The antibody covered a mostly helical patch of a bacterial HTH cro/C1-type domain-containing protein, where acidic side chains lay beside aromatic and aliphatic ones. All structures were modelled, and every effect on binding was a computed judgement of the interface, not a measurement.

Target: MPKKNESIPLEHPGIFLEEEFLKPSNITAYRLAKDIGVTPMRISEILRGKRRISANTGLRLAKYFGMSEGYFIRLQAQYDMDKEKETLGKEIQEIKTISLTG

Starting antibody: VH: QVQLVQSGAEVKETGESLNISCKVSGNSYTNYWISWVRQMPGNGLEWMGRININNSVINYRPSFQGHVTISADKSTSTAYLQWRSLKASDTAMYYCARVPRPLIPLLGDDDIEVIWGQGTMVTVSS VL: EIVMTQSPLTLPVTPGAPASISCRSSQSVKRSTGYTYLDWYLQKPGQSPQLLIYLVSNRASGVPDRFSGSGSGTDFTLKISRVEAEDVGVYYCMQSAEGYDFGQGTRLEIK

In silico complex, binder last:
């Protein structure tokens, strides 16, 4: 009897970056962009949900905020998975797992 | 493996200054927030404030701002809680805690670990 | 500041019986991230607090499955399906959506 009450889909990673990293640290999007060596447009687009967090940006963010190297990459990956499952869940369930026993 | 080790118990008099410490030992990320939590005798837990050791940003609960000073030394991974002039009402157990924020169930084990120090009992005689 | 109100404040339980602790927040603790920032801590006698449940219903590492959390809006519940002697202590709910606020605590006792 699977329960999914906890599994409200993760909001776009940009919301998470703003609410859990920038606001608590009082860091502006402009200062973040400057400090990690990317354009303010890239950060702005991520925060507005218009751009994914790439591996490049994810590594820079992890270093900047002192998080584990894959933190932001995993955050993006989890979001991508949750979005795909909303539309492709049935198709995936129909894929038969291959038998690789020897 | 990661531990928060607090300085020893203190017995002080009203008006004295005090600095208690919380050292993060073991391998750890440097960008966690260290919170200070007060527990007065026979009472519950009160969050006092926190500091980000990596960038020294401090957030105080308003009722504690101006009454204590929170600081940190990044090179030693140590957070501090300081009083300039102790009052009898400062008698309490003081905990530090490393609370990652955000706690996210779908990330890695290393990103959701909450660790508490052993506590520092401060007794202030009037 | 969000007022966190626990009920009951003292909970005597027969060993092996279920227990339920209520926590009510004065306002929503859900943020735009989609998460509800409600956690549960246990402080056993003479010990530092320890995390039991985070984000309403997720058990922390090493927490037995007899502990469960649920709730929505401003009403949250911690349940223990079968109380053991080692469960004695004070249980706190805590919100972390805006700053941090603990409930008053619920002291669980074996009778």
């Amino acid at each position: 009897m699977p329960k999914k009450n906890e599994s409200i889909p993760l909001e776009h990673p940009g919301i998470f970056l703003e609410e859990e990293f920038l606001k608590p640290s009082n860091i502006t999007a402009y200062r973040l962009a400057k400090d990690i060596g990317v354009t303010p447009m890239r950060i702005s687009e991520i925060l507005r949900g218009k751009r994914r967090i790439s591996a490049n940006t994810g590594l820079r963010l992890a270093k900047y905020f002192g998080m584990s190297e894959g933190y932001f990459i995993r955050l993006q990956a989890q979001y991508d998975m949750d979005k795909e499952k909303e539309t492709l869940g049935k198709e995936i369930q129909e894929i038969k797992t291959i038998s690789l026993t020897g | 493996q990661v531990q928060l080790v607090q300085s020893g118990a203190e017995v002080k008099e009203t008006g004295e200054s005090l600095n208690i410490s919380c050292k993060v030992s073991g391998n750890s990320y440097t960008n966690y927030w260290i919170s200070w939590v007060r527990q007065m005798p026979g009472n519950g837990l009160e969050w006092m404030g926190r500091i980000n050791i990596n960038n020294s940003v401090i957030n105080y609960r308003p009722s504690f701002q101006g009454h204590v000073t929170i600081s940190a030394d990044k090179s030693t991974s140590t957070a501090y809680l300081q009083w300039r002039s102790l009052k009898a009402s400062d008698t309490a157990m003081y905990y530090c805690a490393r609370v990652p924020r955000p706690l996210i169930p779908l990330l890695g084990d290393d990103d959701i670990e909450v660790i508490w120090g052993q506590g520092t009992m401060v007794t202030v005689s009037s | 500041e969000i007022v966190m109100t626990q009920s009951p404040l003292t909970l005597p339980v027969t060993p092996g019986a279920p227990a339920s602790i209520s926590c009510r927040s004065s306002q929503s603790v859900k943020r735009s991230t989609g998460y509800t920032y409600l956690d549960w801590y246990l402080q056993k006698p003479g010990q530092s607090p320890q995390l039991l449940i985070y984000l309403v219903s997720n058990r922390a590492s090493g927490v037995p499955d007899r502990f469960s959390g649920s709730g929505s809006g401003t009403d949250f519940t911690l349940k223990i399906s079968r109380v053991e002697a080692e469960d004695v202590g004070v249980y706190y709910c805590m919100q972390s959506a805006e700053g941090y606020d603990f409930g008053q605590g619920t002291r669980l006792e074996i009778k």

Residues marked HC or LC belong to the antibody's heavy or light chain, numbered sequentially along each. Unmarked residues belong to the target.

## Design 1

HC R50S and L106F were combined with LC R31Y and Y37F. HC Arg50 had grazed Pro24, and HC Leu106 had packed on Gln78. LC Arg31 had formed salt bridges with Glu19 and Glu20, and LC Tyr37 had hydrogen-bonded to Glu20.

This sequence was predicted to bind more loosely than the start. No reliable pose emerged, but removing a charge and a hydroxyl facing the glutamates plausibly hurt.

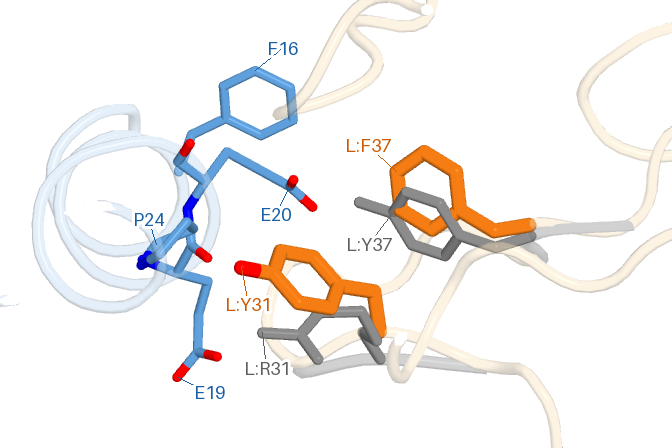
LC R31Y and Y37F overlaid on the earlier pose near Glu19 and Glu20, with old side chains gray, new ones orange and target residues blue. Dashes in these pictures mark polar contacts in a single prediction; the text follows the consensus of the predictions, so the two can differ.

## Design 2

The mutations were HC Y29N, R50V and P105G, plus LC Y35R. HC Tyr29 had rested on Met67 and Ser68, and LC Tyr35 on Leu10 and Phe16. HC Arg50 had brushed Pro24, while HC Pro105 had no steady contact.

The modelled grip was worse than the start's, and the placement was uncertain. Losing aromatic packing or loosening CDR-H3 with glycine may have contributed.

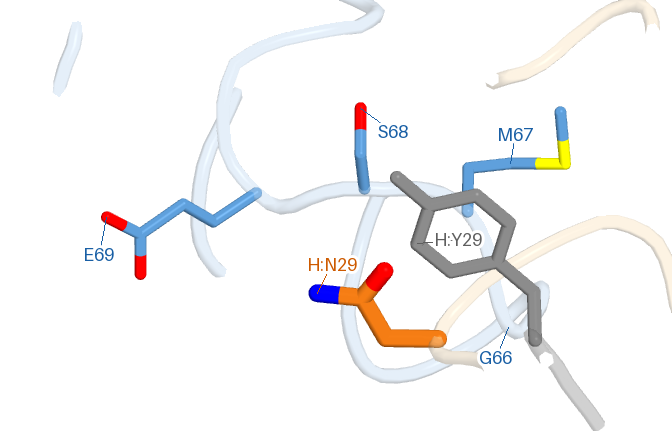
HC Y29N near Met67 and Ser68.

## Design 3

HC L106W replaced the leucine against Gln78, and LC S32R replaced a serine that skimmed Glu11, Ile15 and Glu19.

The binder likely ranked above the start, and both mutations were kept. HC Trp106 spread across Arg74, Leu75 and Gln78. LC Arg32 packed on Ile15 and formed salt bridges with Glu18 and Glu19, despite nearby Lys23. Greater reach and complementary charge could each have helped.

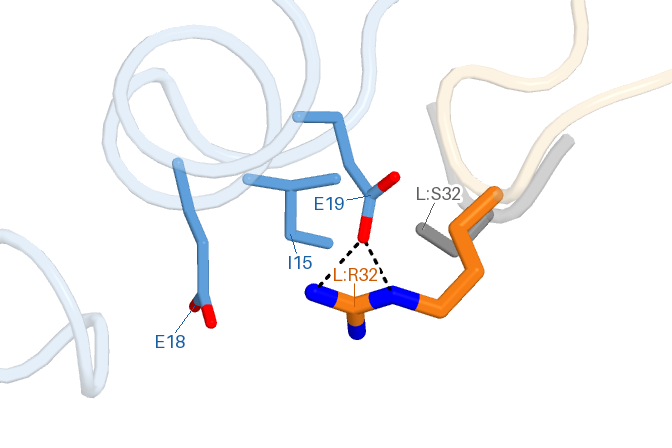
LC S32R beside Ile15, Glu18 and Glu19.

## Design 4

HC W106Y, LC Y35R and LC Y37R replaced three aromatics. These had contacted, respectively, Arg74, Leu75 and Gln78; Leu10 and Phe16; and Glu20.

Predicted binding was far looser than for design 3, with no dependable pose. Arginine probably suited the greasy Leu10 and Phe16 surface poorly, though its effect was not isolated.

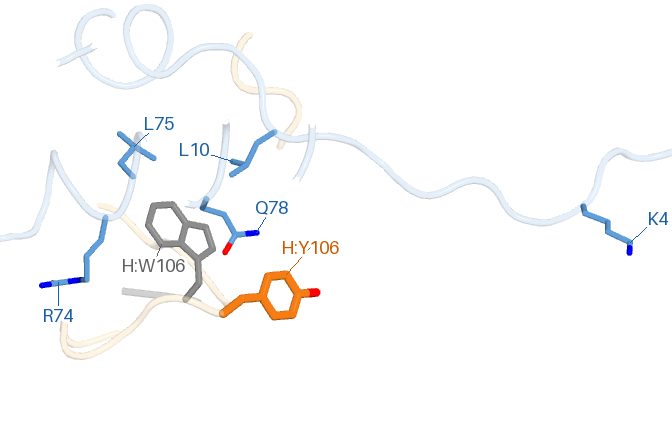
HC W106Y near Arg74, Leu75 and Gln78.

## Design 5

HC V57P and D111P came with LC Y100H. HC Val57 had packed on Ser25, and HC Asp111 had engaged Ser68, Tyr71 and Arg74. LC Tyr100 had made no lasting contact.

The computed grip improved on design 3, and all three were carried forward. HC Pro57 still met Ser25, while HC Pro111 and LC His100 had no steady partners. The pose shifted, bringing HC Thr30 to the Gly66 backbone and HC Leu107 onto Leu75. The prolines may have favored this fit by stiffening their loops.

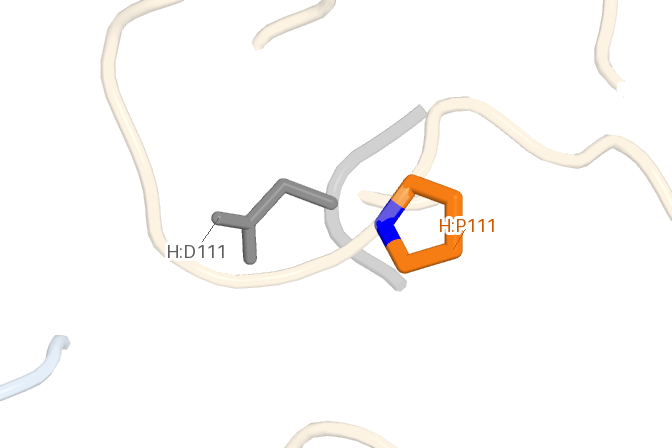
HC D111P, with the old binder overlaid on the new pose and no target residue close enough to draw.

## Design 6

HC P57V, HC W106L and LC R32S restored three starting residues. HC Pro57 had touched Ser25, HC Trp106 had met Gln78, and LC Arg32 had paired with Glu18 and Glu19.

The binder was expected to rank far below design 5. HC Val57 retained Ser25 and HC Leu106 found Tyr71 and Leu75, but LC Ser32 offered only a hydrogen bond to Glu19. The missing salt bridges were one likely cost, alongside HC Leu107 leaving Tyr71 and Arg74.

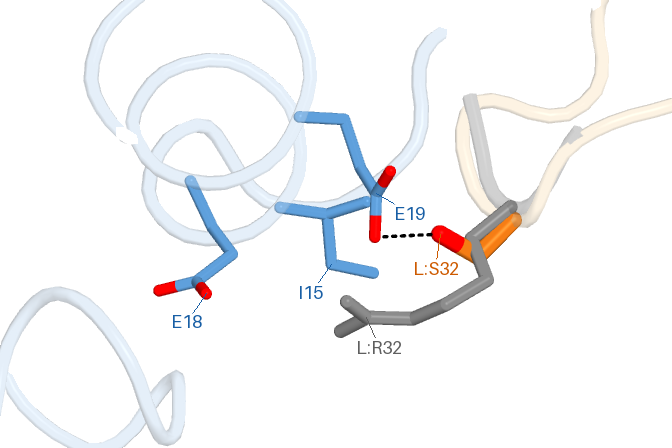
LC R32S beside Ile15, Glu18 and Glu19.

## Design 7

HC N31K and N54L were joined by LC R31K and E98K. HC Asn31 had hydrogen-bonded to the Phe65 backbone, with HC Asn54 loosely alongside. LC Arg31 had paired with Glu19, near Lys23, and LC Glu98 had no stable contact.

This sequence was predicted to bind more tightly than design 5 and became the best design so far. HC Lys31 packed on Met67, HC Leu54 grazed Gly66, and HC Arg101 now bonded to the Phe65 backbone. LC Lys31 formed a salt bridge with Glu20. LC Lys98 made no steady contact, but added positive charge may have suited the acidic patch.

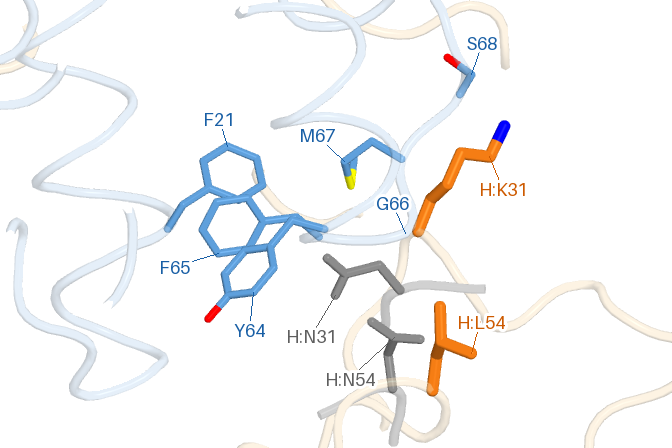
HC N31K and N54L near Phe65, Gly66 and Met67.

## Design 8

HC W106L shrank a side chain that by now lay on Leu10. LC T33G removed one packed against Phe16 and Glu19.

The modelled grip was worse than design 7's. HC Leu106 met Tyr71, Leu75 and Gln78, LC Gly33 hardly reached the target, and the hydrogen bonds to Phe65 and Ser68 disappeared. The smaller residues probably filled the interface less well.

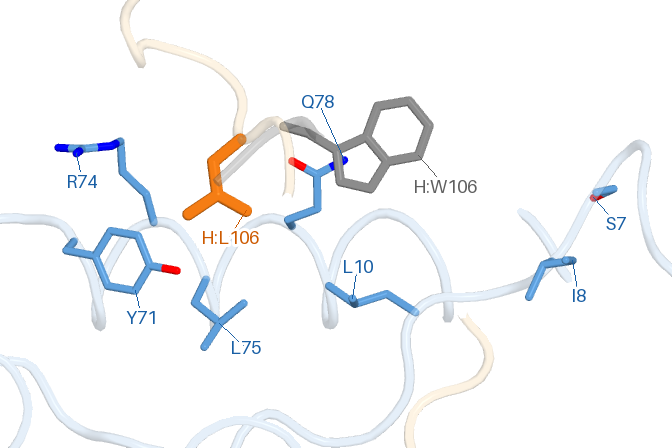
HC W106L among Leu10, Tyr71, Leu75 and Gln78.

## Design 9

HC R50N, L107A and D109E accompanied LC G34L. HC Leu107 had covered Tyr71 and Leu75, and HC Asp109 had bonded to Ser68 and Arg74. HC Arg50 and LC Gly34 had only brushed the target.

The binder likely ranked below design 7. In a shifted pose, HC Glu109 kept the Arg74 salt bridge but not the Ser68 bond, and LC Leu34 reached Glu11. HC Asn50 had no steady partner. HC Ala107 left the leucine's hydrophobic site, a plausible cost.

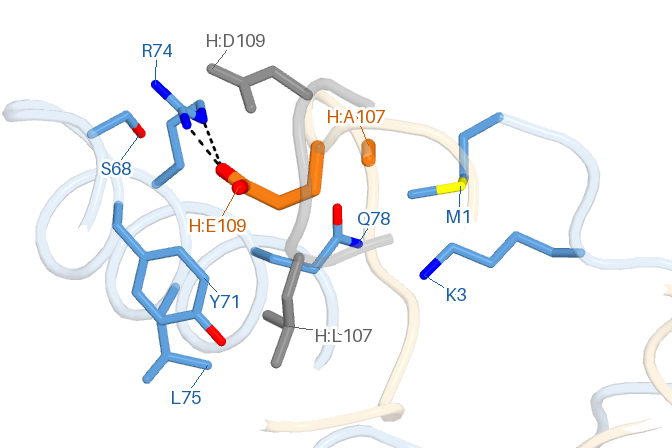
HC D109E and L107A near Ser68, Tyr71, Arg74 and Leu75.

## Design 10

HC L54Q altered a marginal contact with Gly66, while LC K31F and Y37R replaced the salt-bridge and hydrogen-bond partners of Glu20.

Predicted binding was much looser than for design 7. HC Gln54 made no lasting contact, LC Phe31 lay against Glu19 and Glu20, and LC Arg37 paired with Glu20. That new salt bridge apparently could not offset placing a nonpolar ring against two acids and losing the tyrosine's packing.

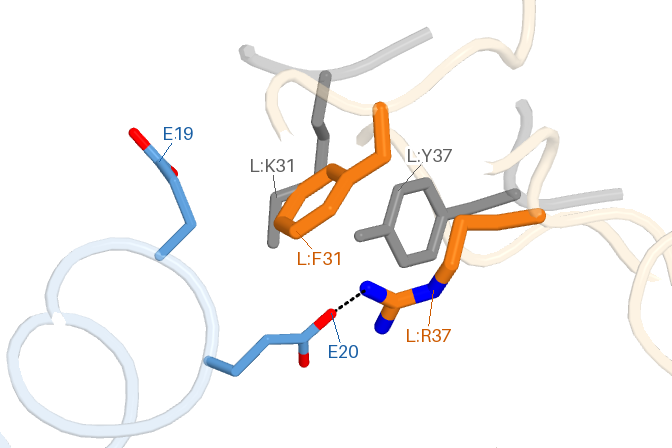
LC K31F and Y37R beside Glu19 and Glu20.

## Design 11

HC N55E and N59F were paired with LC K31H and G34K. HC Asn55 had skimmed Tyr64 and Phe65, and HC Asn59 had hydrogen-bonded to the Pro24 backbone. LC Lys31 had paired with Glu20, and LC Gly34 had grazed Ile8 and Glu11.

The computed grip was far worse than design 7's, and the pose was unresolved. Phenylalanine cannot supply the asparagine's hydrogen bond and histidine is mostly uncharged, so two polar anchors may have gone.

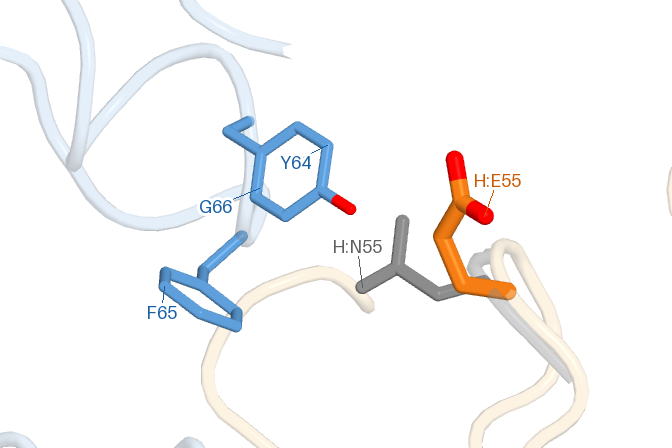
HC N55E overlaid on the earlier pose near Tyr64, Phe65 and Gly66.

## Design 12

HC N55V and LC G34K changed two peripheral residues, the first near Tyr64 and Phe65, the second near Ile8 and Glu11.

The binder likely ranked alongside design 7, which stayed the best design so far. Both new side chains remained at the fringe, which may explain the tolerance. It also suggested that LC G34K alone did not account for design 11.

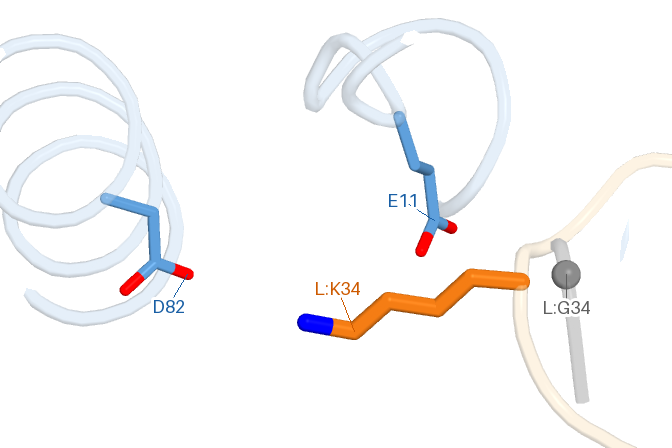
LC G34K near Glu11 and Asp82.

## Design 13

HC P57T replaced the proline on Ser25, and HC D109Y replaced the aspartate linking Ser68 and Arg74.

The sequence was predicted to bind more loosely than design 7. HC Thr57 added a hydrogen bond to the Ser25 backbone, but HC Tyr109 merely packed on Arg74. The lost charge pair may have outweighed the new bond.

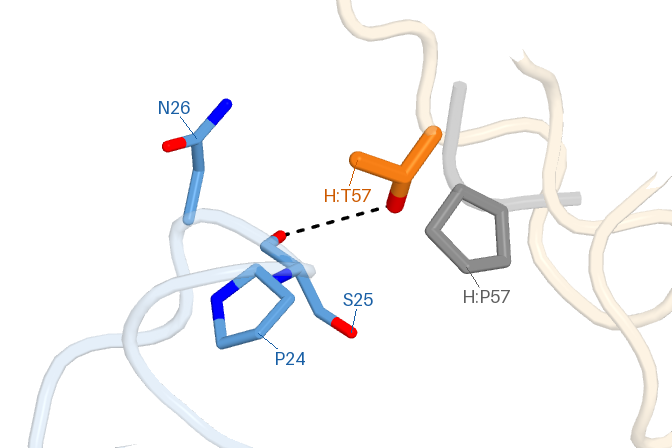
HC P57T beside Pro24, Ser25 and Asn26.

## Design 14

HC D109T again replaced the partner of Ser68 and Arg74, while LC T33V changed the threonine on Phe16 and Glu19.

The modelled grip was weaker than design 7's. LC Val33 kept its packing and added Ile15, whereas HC Thr109 held no steady contact. This again pointed toward the aspartate's polar bonds.

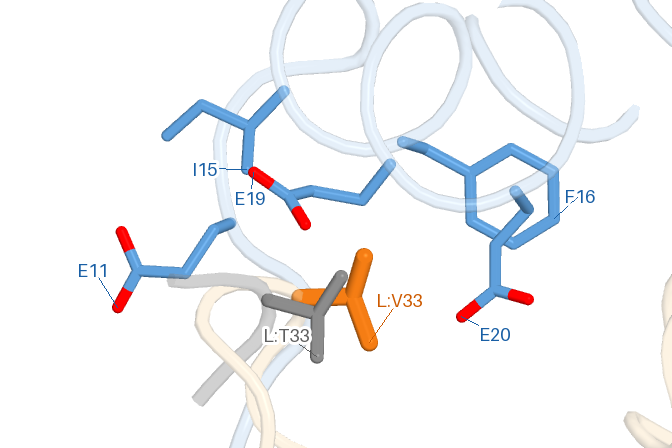
LC T33V near Ile15, Phe16 and Glu19.

## Design 15

HC Y29F, K31N and I104V came with LC R32S. HC Tyr29 had no stable contact by then, HC Lys31 lay on Met67, and HC Ile104 lay on Phe16. LC Arg32 had bridged Glu18 and Glu19.

The binder was expected to rank below design 7. HC Phe29 stayed uninvolved, HC Val104 retained Phe16, and HC Asn31 bonded to the Phe65 backbone in place of HC Arg101. LC Ser32 again traded two salt bridges for one hydrogen bond, a likely contributor.

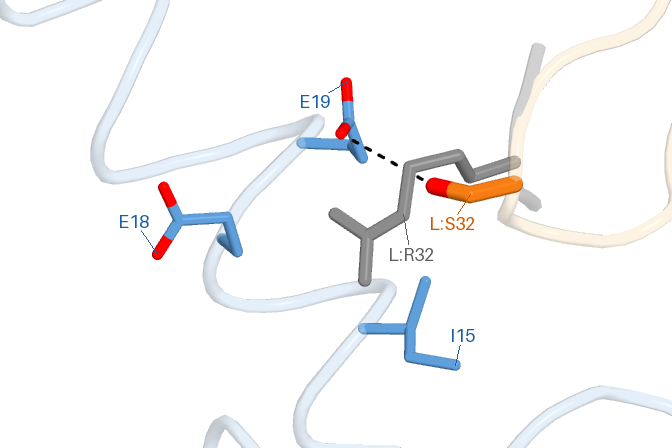
LC R32S near Ile15, Glu18 and Glu19.

## What the predictions favored

Design 7 was the overall best, with a confidently modelled interface and far better predicted binding than the start.

Final antibody: VH: QVQLVQSGAEVKETGESLNISCKVSGNSYTKYWISWVRQMPGNGLEWMGRINILNSPINYRPSFQGHVTISADKSTSTAYLQWRSLKASDTAMYYCARVPRPLIPWLGDDPIEVIWGQGTMVTVSS VL: EIVMTQSPLTLPVTPGAPASISCRSSQSVKKRTGYTYLDWYLQKPGQSPQLLIYLVSNRASGVPDRFSGSGSGTDFTLKISRVEAEDVGVYYCMQSAKGHDFGQGTRLEIK

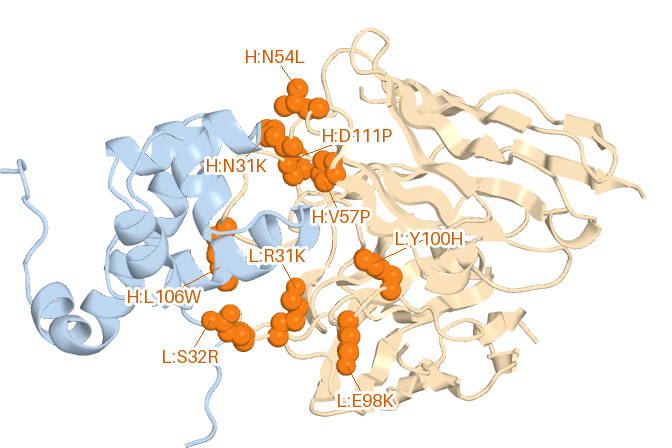
The final complex, with the target pale blue, the binder pale orange and side chains differing from the start as orange spheres.

Mutations always came in groups, so individual preferences remained inferences. At Glu18, Glu19 and Glu20, the predictions favored positive side chains at LC 31 and 32 and a hydrogen-bonding tyrosine at LC 37. The hydrophobic surface of Leu10, Phe16, Tyr71 and Leu75 suited HC Ile104, Trp106 and Leu107, together with LC Tyr35 and a small packing side chain at LC 33.

Ser68 and Arg74 favored a short acid, HC Asp109. HC Pro57 sat on Ser25, while HC Thr30, Asn59 and Arg101 hydrogen-bonded to the target backbone. The bond from HC Arg101 to Phe65 vanished in every lower-ranked variant of design 7 that had a clear pose.

The predictions argued against removing the charges facing the glutamates or Arg74, replacing LC Tyr35 or Tyr37 with arginine, and shrinking the hydrophobic side chains of CDR-H3.